The target is an ATP-dependent zinc protease from Bdellovibrionota.

Target sequence: MKLLVLLLGLILNFSTPAFAQLLKEKVLIGRVEWISLSDIKIKHKARIDTGAKTTSMHAINIEEVEQRGELFVKFQTLDSEGKVVELVRKIGTTQRVSNTSGFVTRRYVIKEKIKMGNIEREVLINLNDRTKMEYKFLIGRNVLLGRFIVDVARSHVLGD

Starting minibinder: DEAIFYKFELEVQAKLIEKPPETPEEKAEIYAILQEARDFVRANGGDEELYELIDLLKQEVDQ

This is the structural model for those sequences.
Amino acid sequence: MKLLVLLLGLILNFSTPAFAQLLKEKVLIGRVEWISLSDIKIKHKARIDTGAKTTSMHAINIEEVEQRGELFVKFQTLDSEGKVVELVRKIGTTQRVSNTSGFVTRRYVIKEKIKMGNIEREVLINLNDRTKMEYKFLIGRNVLLGRFIVDVARSHVLGD
Amino acid sequence: DEAIFYKFELEVQAKLIEKPPETPEEKAEIYAILQEARDFVRANGGDEELYELIDLLKQEVDQ
């Protein structure tokens, strides 16, 4: 009887905070997940791309504009229903991107609050013409780093 | 406090995205931000997940 109580006490002690800490290290996701732009309520399927350094979203008709002495970018993207919408965002930075032919292009980078599952935070997103791409959003390593594990055999692990 | 940590992370990510550091001087600029983040985490409970994120960001700088 005393030995059983000691074993039960040991089991209970092992199941508490240290074990829970180990189990909550990173969030499992699939190769495609739903994401939303929280501030404007736009939702898209996003390709989860461990080969991409930087998260990217669809943008066309990209134009630099000045408002009150600050530089902004005006661009068109797609809403949740595929309708064209126009956005204006403060430029956070720019990114040089090489293509396979060695040409370097520059992409505007904006800061945008995104939600993926229960995780909602500001992230850096480059603007790129994804007209011909299947997914209008691509989640890169700047978002994935240290937070996610990707199972390429699954999709929508975080739900619809 | 996590909101303040994420500002350090965004600052580092912005620098890495704008221009991957190539010289020791460029890397040292980012190392200073990472050290400030490390000091902040230490002063605010020493969260091991945040230390891990800082170490991963440093690895991105060193690549």

All structures and binding outcomes here are predictions made by computer, not measurements.

The first mutant changes the binder's tyrosine 6 to phenylalanine, isoleucine 17 to glutamate and leucine 57 to aspartate. On the target, Tyr6 grazes Arg147, Ile17 packs against Thr54, Gln95 and Leu124, and Leu57 rests on Leu145. The mutant is predicted to bind worse than its parent, the starting design. Its pose shifts: Phe6 meets the target's Gly92, Thr93 and Leu124, while Glu17 and Asp57 form salt bridges with its Arg96 and Lys53. These apparently fail to repay the lost hydrophobic packing.

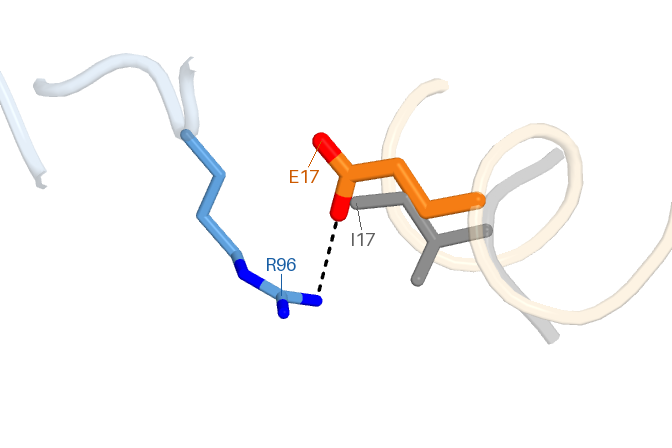
Isoleucine 17 to glutamate near the target's Arg96, the old binder overlaid on the new pose, with old side chain gray, new orange and target residues blue. The close-ups each come from a single predicted structure, whose polar contacts are dashed; the text follows the consensus of the predictions, so the two can differ.

Next, valine 12 goes to alanine, proline 20 to aspartate, glutamate 36 to lysine and tyrosine 51 to glutamate. None of the original four has a steady target contact. The combination is modelled as affinity-enhancing and becomes the parent. Asp20, in a loop, pairs with the target's Lys53, and the binder's Gln13 gains a hydrogen bond to the target backbone at Asn142. Both plausibly help, though no mutation is isolated.

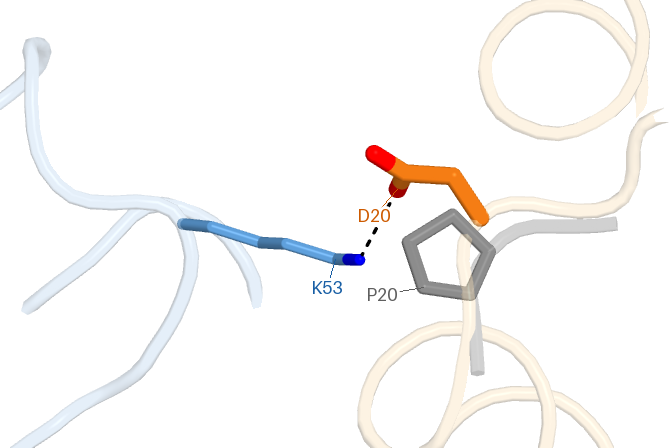
Proline 20 to aspartate, with the target's Lys53.

Tyrosine 6 to glutamine, alone, removes the ring that brushes the target's Arg147. Prediction places this mutant above the parent, and it is carried forward. Gln6 only skims the target's Arg121. Elsewhere, the binder's Glu60 gains packing on the target's Leu145, and its Leu16 loses a backbone hydrogen bond to the target's Lys53. The benefit may be indirect.

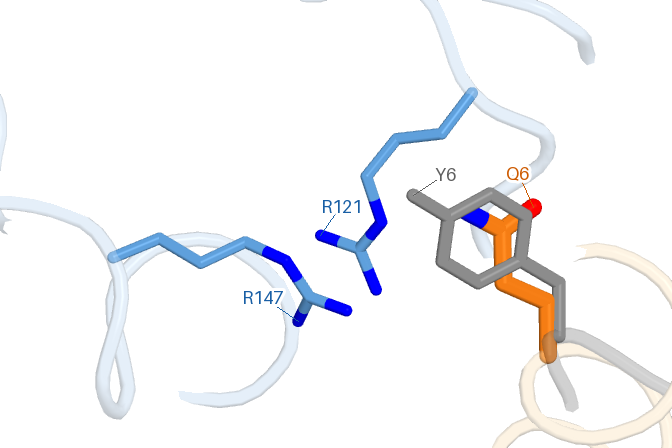
Tyrosine 6 to glutamine, with the target's Arg121 and Arg147.

Another mutant takes glutamate 9 to aspartate, glutamate 18 to proline, glutamate 52 to lysine and leucine 57 to methionine. On the target, Glu9 bridges Arg121 and Arg147, Glu18 grazes Thr93, Thr94 and Arg96, Glu52 grazes Lys26, and Leu57 covers Leu145. Predicted binding is far worse, and no reliable pose emerges. A shortened acid and a proline within the first helix are both suspects.

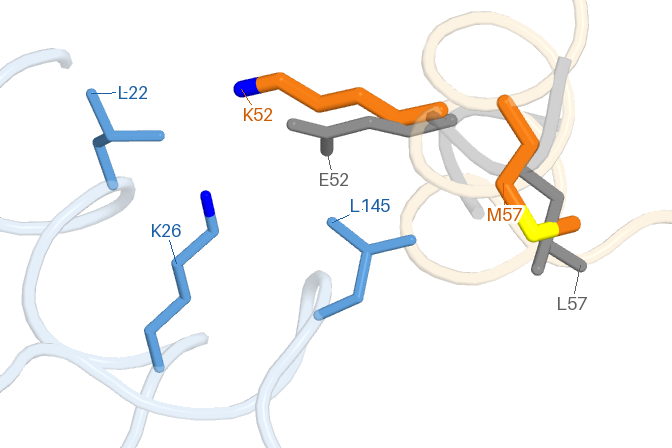
Leucine 57 to methionine and glutamate 52 to lysine, overlaid on the parent's pose by the target's Leu22, Lys26 and Leu145.

Glutamate 9 to glutamine comes with leucine 10 to methionine, glutamate 49 to threonine and leucine 57 to glutamate. Besides the Glu9 and Leu57 contacts, this involves Leu10, lying on the target's Glu122, Val123 and Leu124, and Glu49, pressed against its like-charged Glu25. The set is computed to reduce affinity. Met10 adds the target's Lys111, Thr49 hydrogen-bonds to its Glu25, and Glu57 stays on its Leu145. Gln9, however, trades two salt bridges for a hydrogen bond to the target's Arg147, a likely cost.

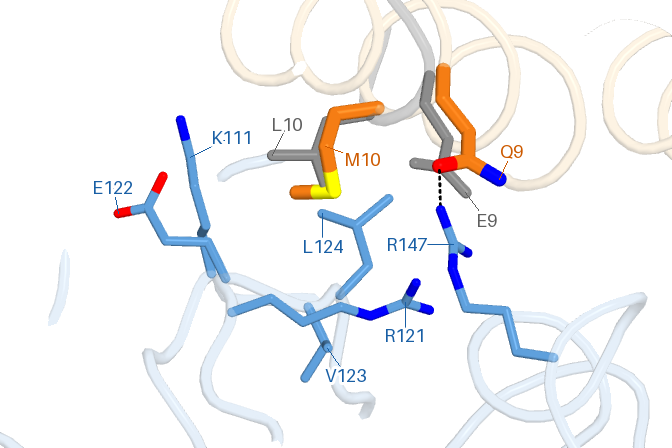
Leucine 10 to methionine and glutamate 9 to glutamine, with the target's Lys111, Arg121 to Leu124, and Arg147.

Leucine 10 to serine, glutamate 18 to arginine and leucine 53 to methionine alter the residue on the target's 122–124 strand, a glancing contact near its Thr93, and the packing on its Gly146 and Arg147. The model ranks this mutant far below the parent. Met53 moves to the target's Leu145 and Gly146, Arg18 stays peripheral, Ser10 hardly reaches the strand, and Gln13 loses its hydrogen bond. Serine is probably too small to replace leucine here.

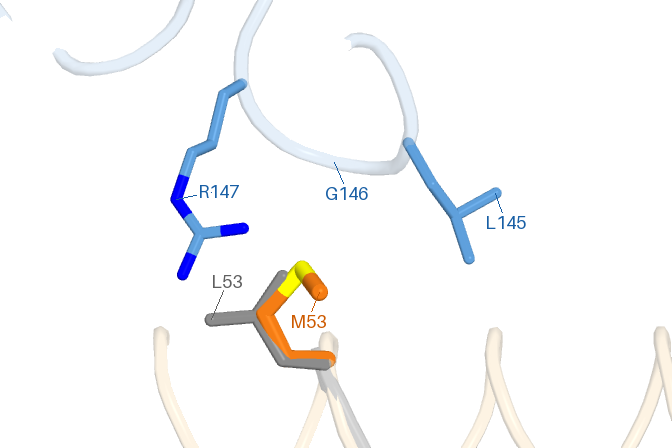
Leucine 53 to methionine, with the target's Leu145, Gly146 and Arg147.

Leucine 10 to arginine changes that strand contact alone. It is expected to weaken binding. Arg10 forms a salt bridge with the target's Glu122, but sits near its positive Lys111 and leaves Val123 and Leu124; the binder's Glu60 also loses its packing. Hydrophobic cover appears to be worth more here than an ion pair.

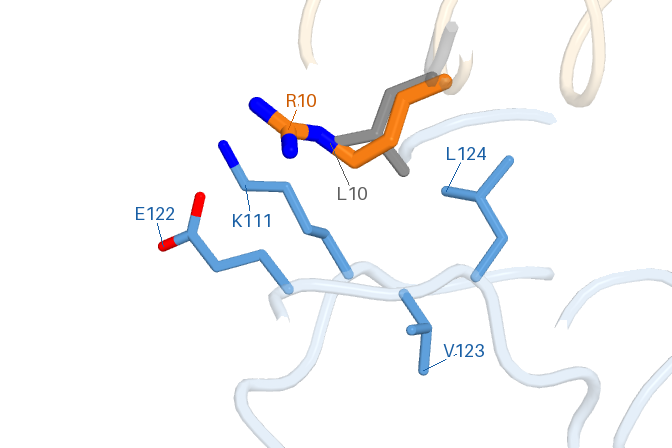
Leucine 10 to arginine, with the target's Lys111, Glu122, Val123 and Leu124.

Aspartate 1 to serine joins isoleucine 17 to alanine and glutamate 60 to valine. Asp1 has no steady partner, Ile17 sits on the target's Thr54, Gln95 and Leu124, and Glu60 pairs with its Arg141 while leaning on Leu145. Modelled affinity falls sharply, leaving the pose uncertain. Lost bulk at 17 and lost charge at 60 could each contribute.

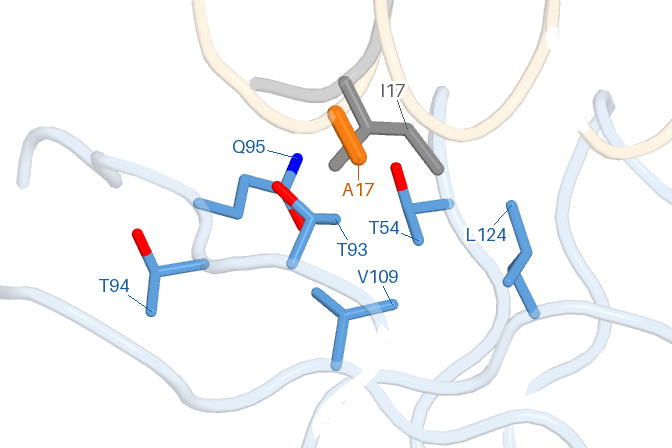
Isoleucine 17 to alanine, overlaid on the parent's pose by the target's Thr54, Gln95 and Leu124.

The next mutations are alanine 14 to glycine, aspartate 20 to lysine, glutamate 49 to isoleucine and glutamate 60 to glutamine. On the target, Ala14 brushes Thr93 and Leu124, Asp20 pairs with Lys53, Glu49 abuts Glu25, and Glu60 pairs with Arg141. The prediction falls far below the parent. Ile49 finds the target's Lys24, but both salt bridges vanish, probably at a price, and glycine may loosen the helix.

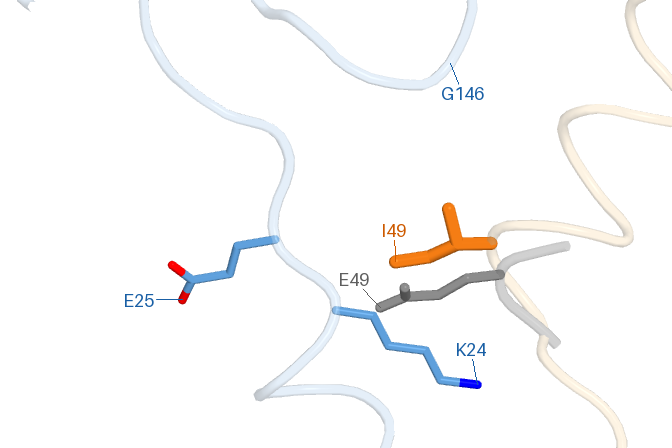
Glutamate 49 to isoleucine, with the target's Lys24, Glu25 and Gly146.

Glutamine 6 to leucine, isoleucine 17 to serine, glutamate 49 to asparagine and leucine 53 to tryptophan affect contacts with the target's Arg121, Leu124 patch, Glu25 and Gly146–Arg147, respectively. Together they make predicted binding much worse. Leu6 and Asn49 touch only lightly, while Ser17 hydrogen-bonds to the target's Thr54 and Trp53 to its Leu145 backbone. These bonds seemingly cannot offset the lost packing on the target's Leu124 and the lapsed Gln13 hydrogen bond of the binder.

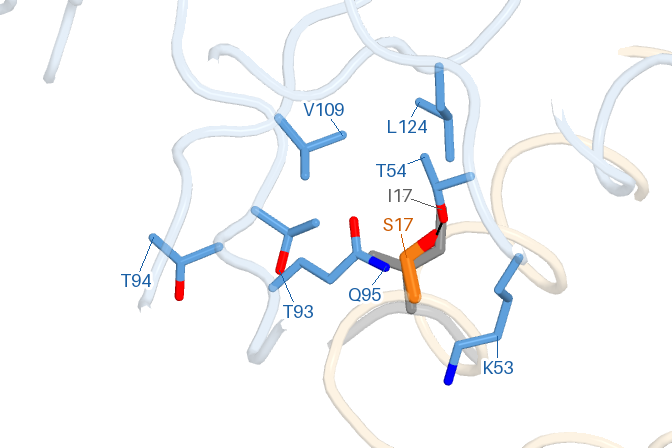
Isoleucine 17 to serine, with the target's Thr54, Gln95 and Leu124.

Leucine 10 to glycine accompanies glutamate 18 to lysine, glutamate 49 to serine and glutamate 60 to tyrosine. The old residues meet the target at its 122–124 strand, Thr93, Glu25 and Arg141, respectively. The computed loss of affinity is large, and the binder cannot be placed with confidence. Stripping both the leucine and the acid at 60 probably removes two anchors.

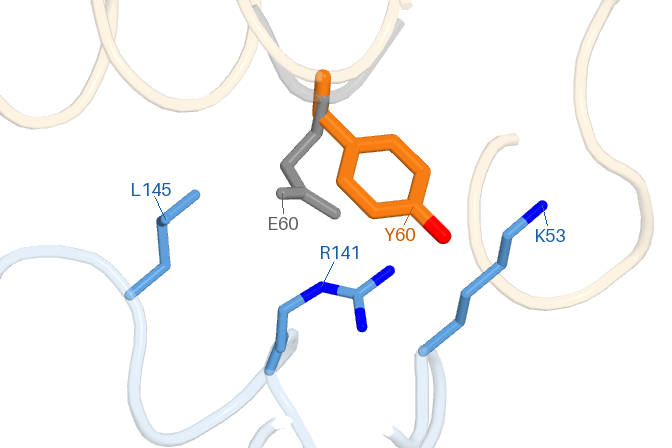
Glutamate 60 to tyrosine, overlaid on the parent's pose by the target's Lys53, Arg141 and Leu145.

Aspartate 1 to serine now appears alone, at a terminus with no lasting target contact. Prediction puts it about level with the parent, which is retained. Serine finds no partner either, consistent with a position outside the interface.

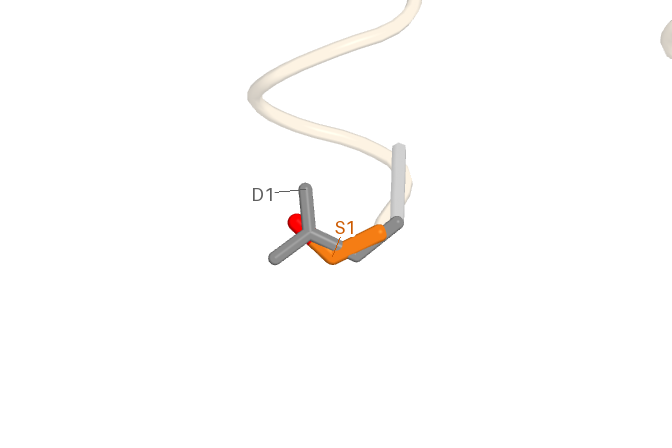
Aspartate 1 to serine, with no target residue near enough to draw.

Leucine 53 to phenylalanine enlarges the side chain on the target's Gly146 and Arg147. The mutant is expected to bind about as well, and is not kept. The ring meets the target's Leu23, Leu145 and Gly146, and the binder's Glu2 and Phe5 reach the target's Phe19. The site evidently has room for a ring, but the new contacts bring no clear gain.

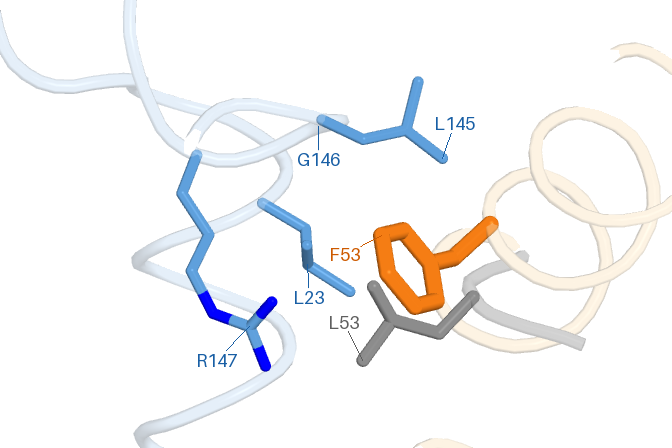
Leucine 53 to phenylalanine, with the target's Leu23, Leu145, Gly146 and Arg147.

Glutamate 60 to aspartate shortens the acid that touches the target's Arg141 and Leu145. This is modelled as an affinity-reducing change. Asp60 holds neither contact, suggesting that charge is not enough without glutamate's extra methylene of reach.

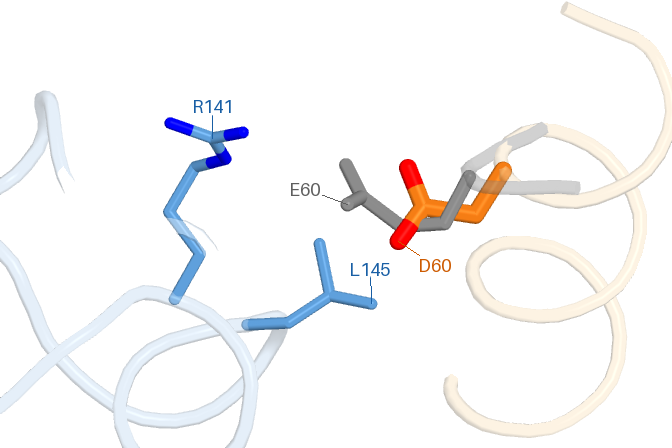
Glutamate 60 to aspartate, with the target's Arg141 and Leu145.

Leucine 10 to threonine, isoleucine 17 to proline and glutamate 49 to tryptophan replace the two residues packed on the target's Leu124 and the one beside its Glu25. The mutant ranks far below the parent in prediction, without a trustworthy pose. Both hydrophobic contacts are probably compromised, and proline may distort the helix.

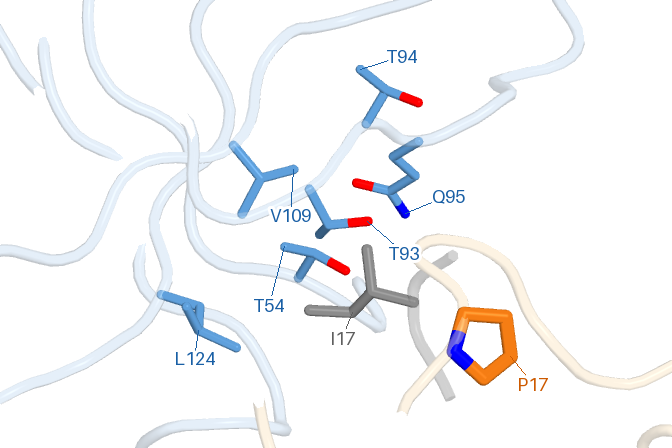
Isoleucine 17 to proline, overlaid on the parent's pose by the target's Thr54, Gln95 and Leu124.

Alanine 14 to leucine and isoleucine 17 to arginine, both facing the target's Leu124, are combined with glutamate 60 to aspartate, opposite its Arg141. Binding is predicted to be far worse, and no dependable complex forms. Asp60 is already unfavorable alone; crowding and charge near the target's Leu124 may add to the damage.

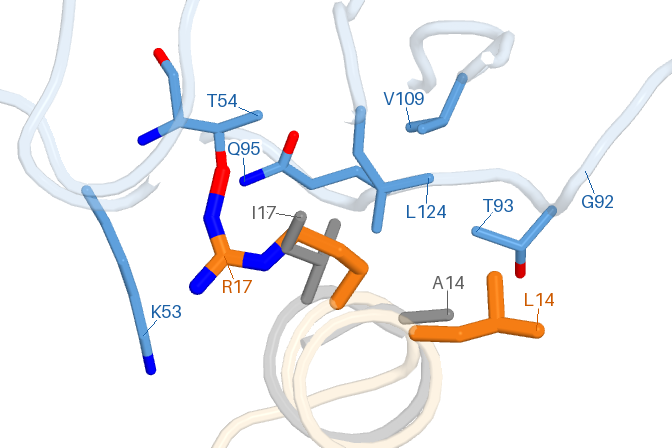
Isoleucine 17 to arginine and alanine 14 to leucine, with the target's Thr54, Thr93, Gln95 and Leu124.

Glutamine 13 to tyrosine comes with alanine 14 to phenylalanine, isoleucine 17 to alanine and glutamate 60 to valine. On the target, Gln13 bonds to the Asn142 backbone, Ala14 and Ile17 face Leu124, and Glu60 holds Arg141. Computed affinity drops steeply, with the pose unresolved. Ala17 and Val60 appeared in an earlier poor mutant, so the two rings cannot be judged separately.

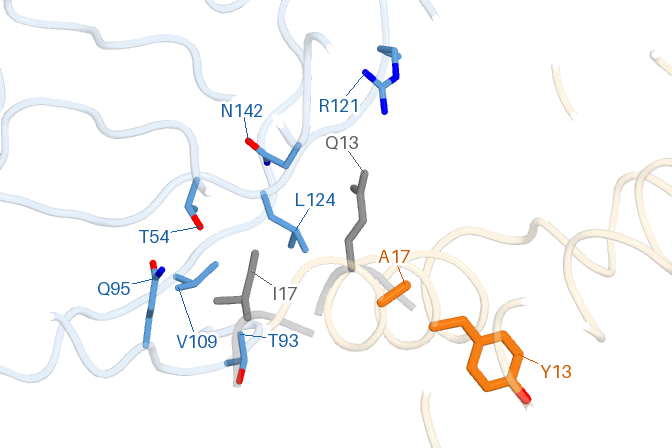
Isoleucine 17 to alanine and glutamine 13 to tyrosine, overlaid on the parent's pose by the target's Gln95, Leu124 and Asn142.

Aspartate 1 to serine returns with glycine 46 to asparagine and glutamate 52 to lysine. Of the old residues, only Glu52 touches the target, faintly, at Lys26. The model places this mutant above the parent, and it is adopted. No new side chain makes a steady contact, but the binder's Glu49 escapes the target's Glu25 and packs on its Lys24, while the binder's Leu53 leaves the target's Gly146 and Arg147. Relief of repulsion may help, although the phenylalanine 53 mutant also relieved it without gain.

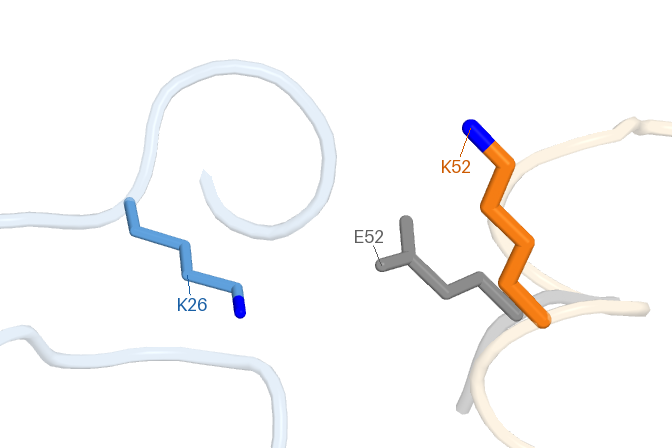
Glutamate 52 to lysine, with the target's Lys26.

On this parent, glutamate 9 goes to alanine, glutamate 18 to proline and leucine 56 to arginine. On the target, Glu9 bridges Arg121 and Arg147, Glu18 skims Thr93 and Thr94, and Leu56 packs against Leu145. Predicted binding is far worse, with no credible pose. Lost salt bridges, a disturbed helix and a charge on a hydrophobic patch are all plausible causes.

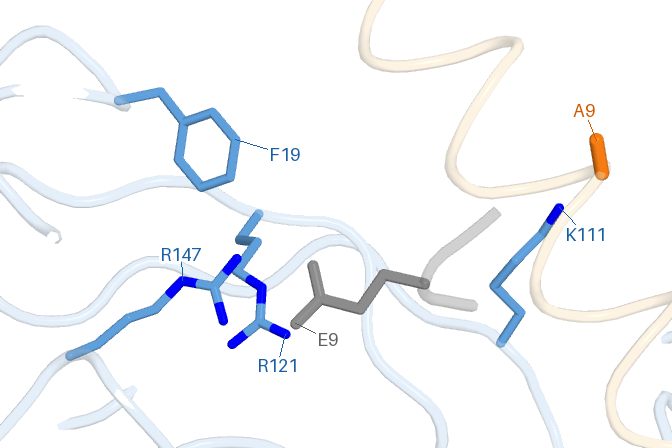
Glutamate 9 to alanine, overlaid on the parent's pose by the target's Phe19, Lys111, Arg121 and Arg147.

The best design therefore carries Ser1, Gln6, Ala12, Asp20, Lys36, Asn46, Glu51 and Lys52. It is predicted to bind far better than the start, with a confidently modelled interface.

Final sequence: SEAIFQKFELEAQAKLIEKDPETPEEKAEIYAILQKARDFVRANGNDEELEKLIDLLKQEVDQ

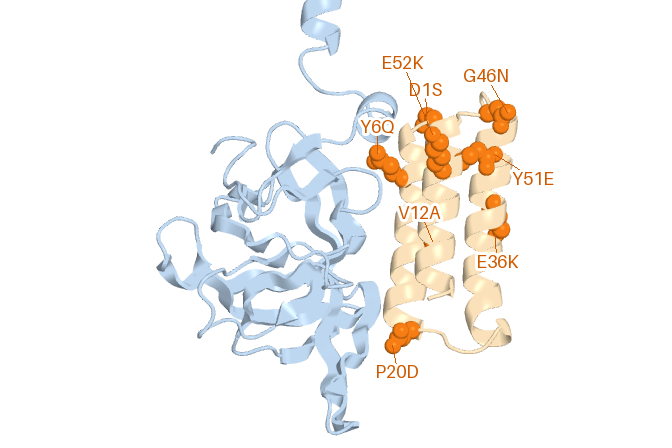
The final complex, target pale blue and binder pale orange, with side chains that differ from the start as orange spheres.

The predictions favor hydrophobic packing flanked by acids. In the binder's first helix, Leu10 covers the target's Glu122 and Val123, Ile17 covers its Gln95 and Leu124, and Gln13 bonds to its Asn142 backbone. In the third, Leu56 and Leu57 rest on the target's Leu145, Leu50 on its Phe19, and Leu53 on its Leu23, where phenylalanine is also tolerated. The binder's Glu9 pairs with the target's Arg121 and Arg147, Asp20 with its Lys53, and Glu60 with its Arg141.

Single mutations argue against arginine at binder position 10 and a shorter acid at 60, and favor glutamine over tyrosine at 6. Combined mutations suggest, less firmly, avoiding small or charged residues at 10 and 17, loss of the acids at 9, 20 and 60, and proline or glycine within the first helix.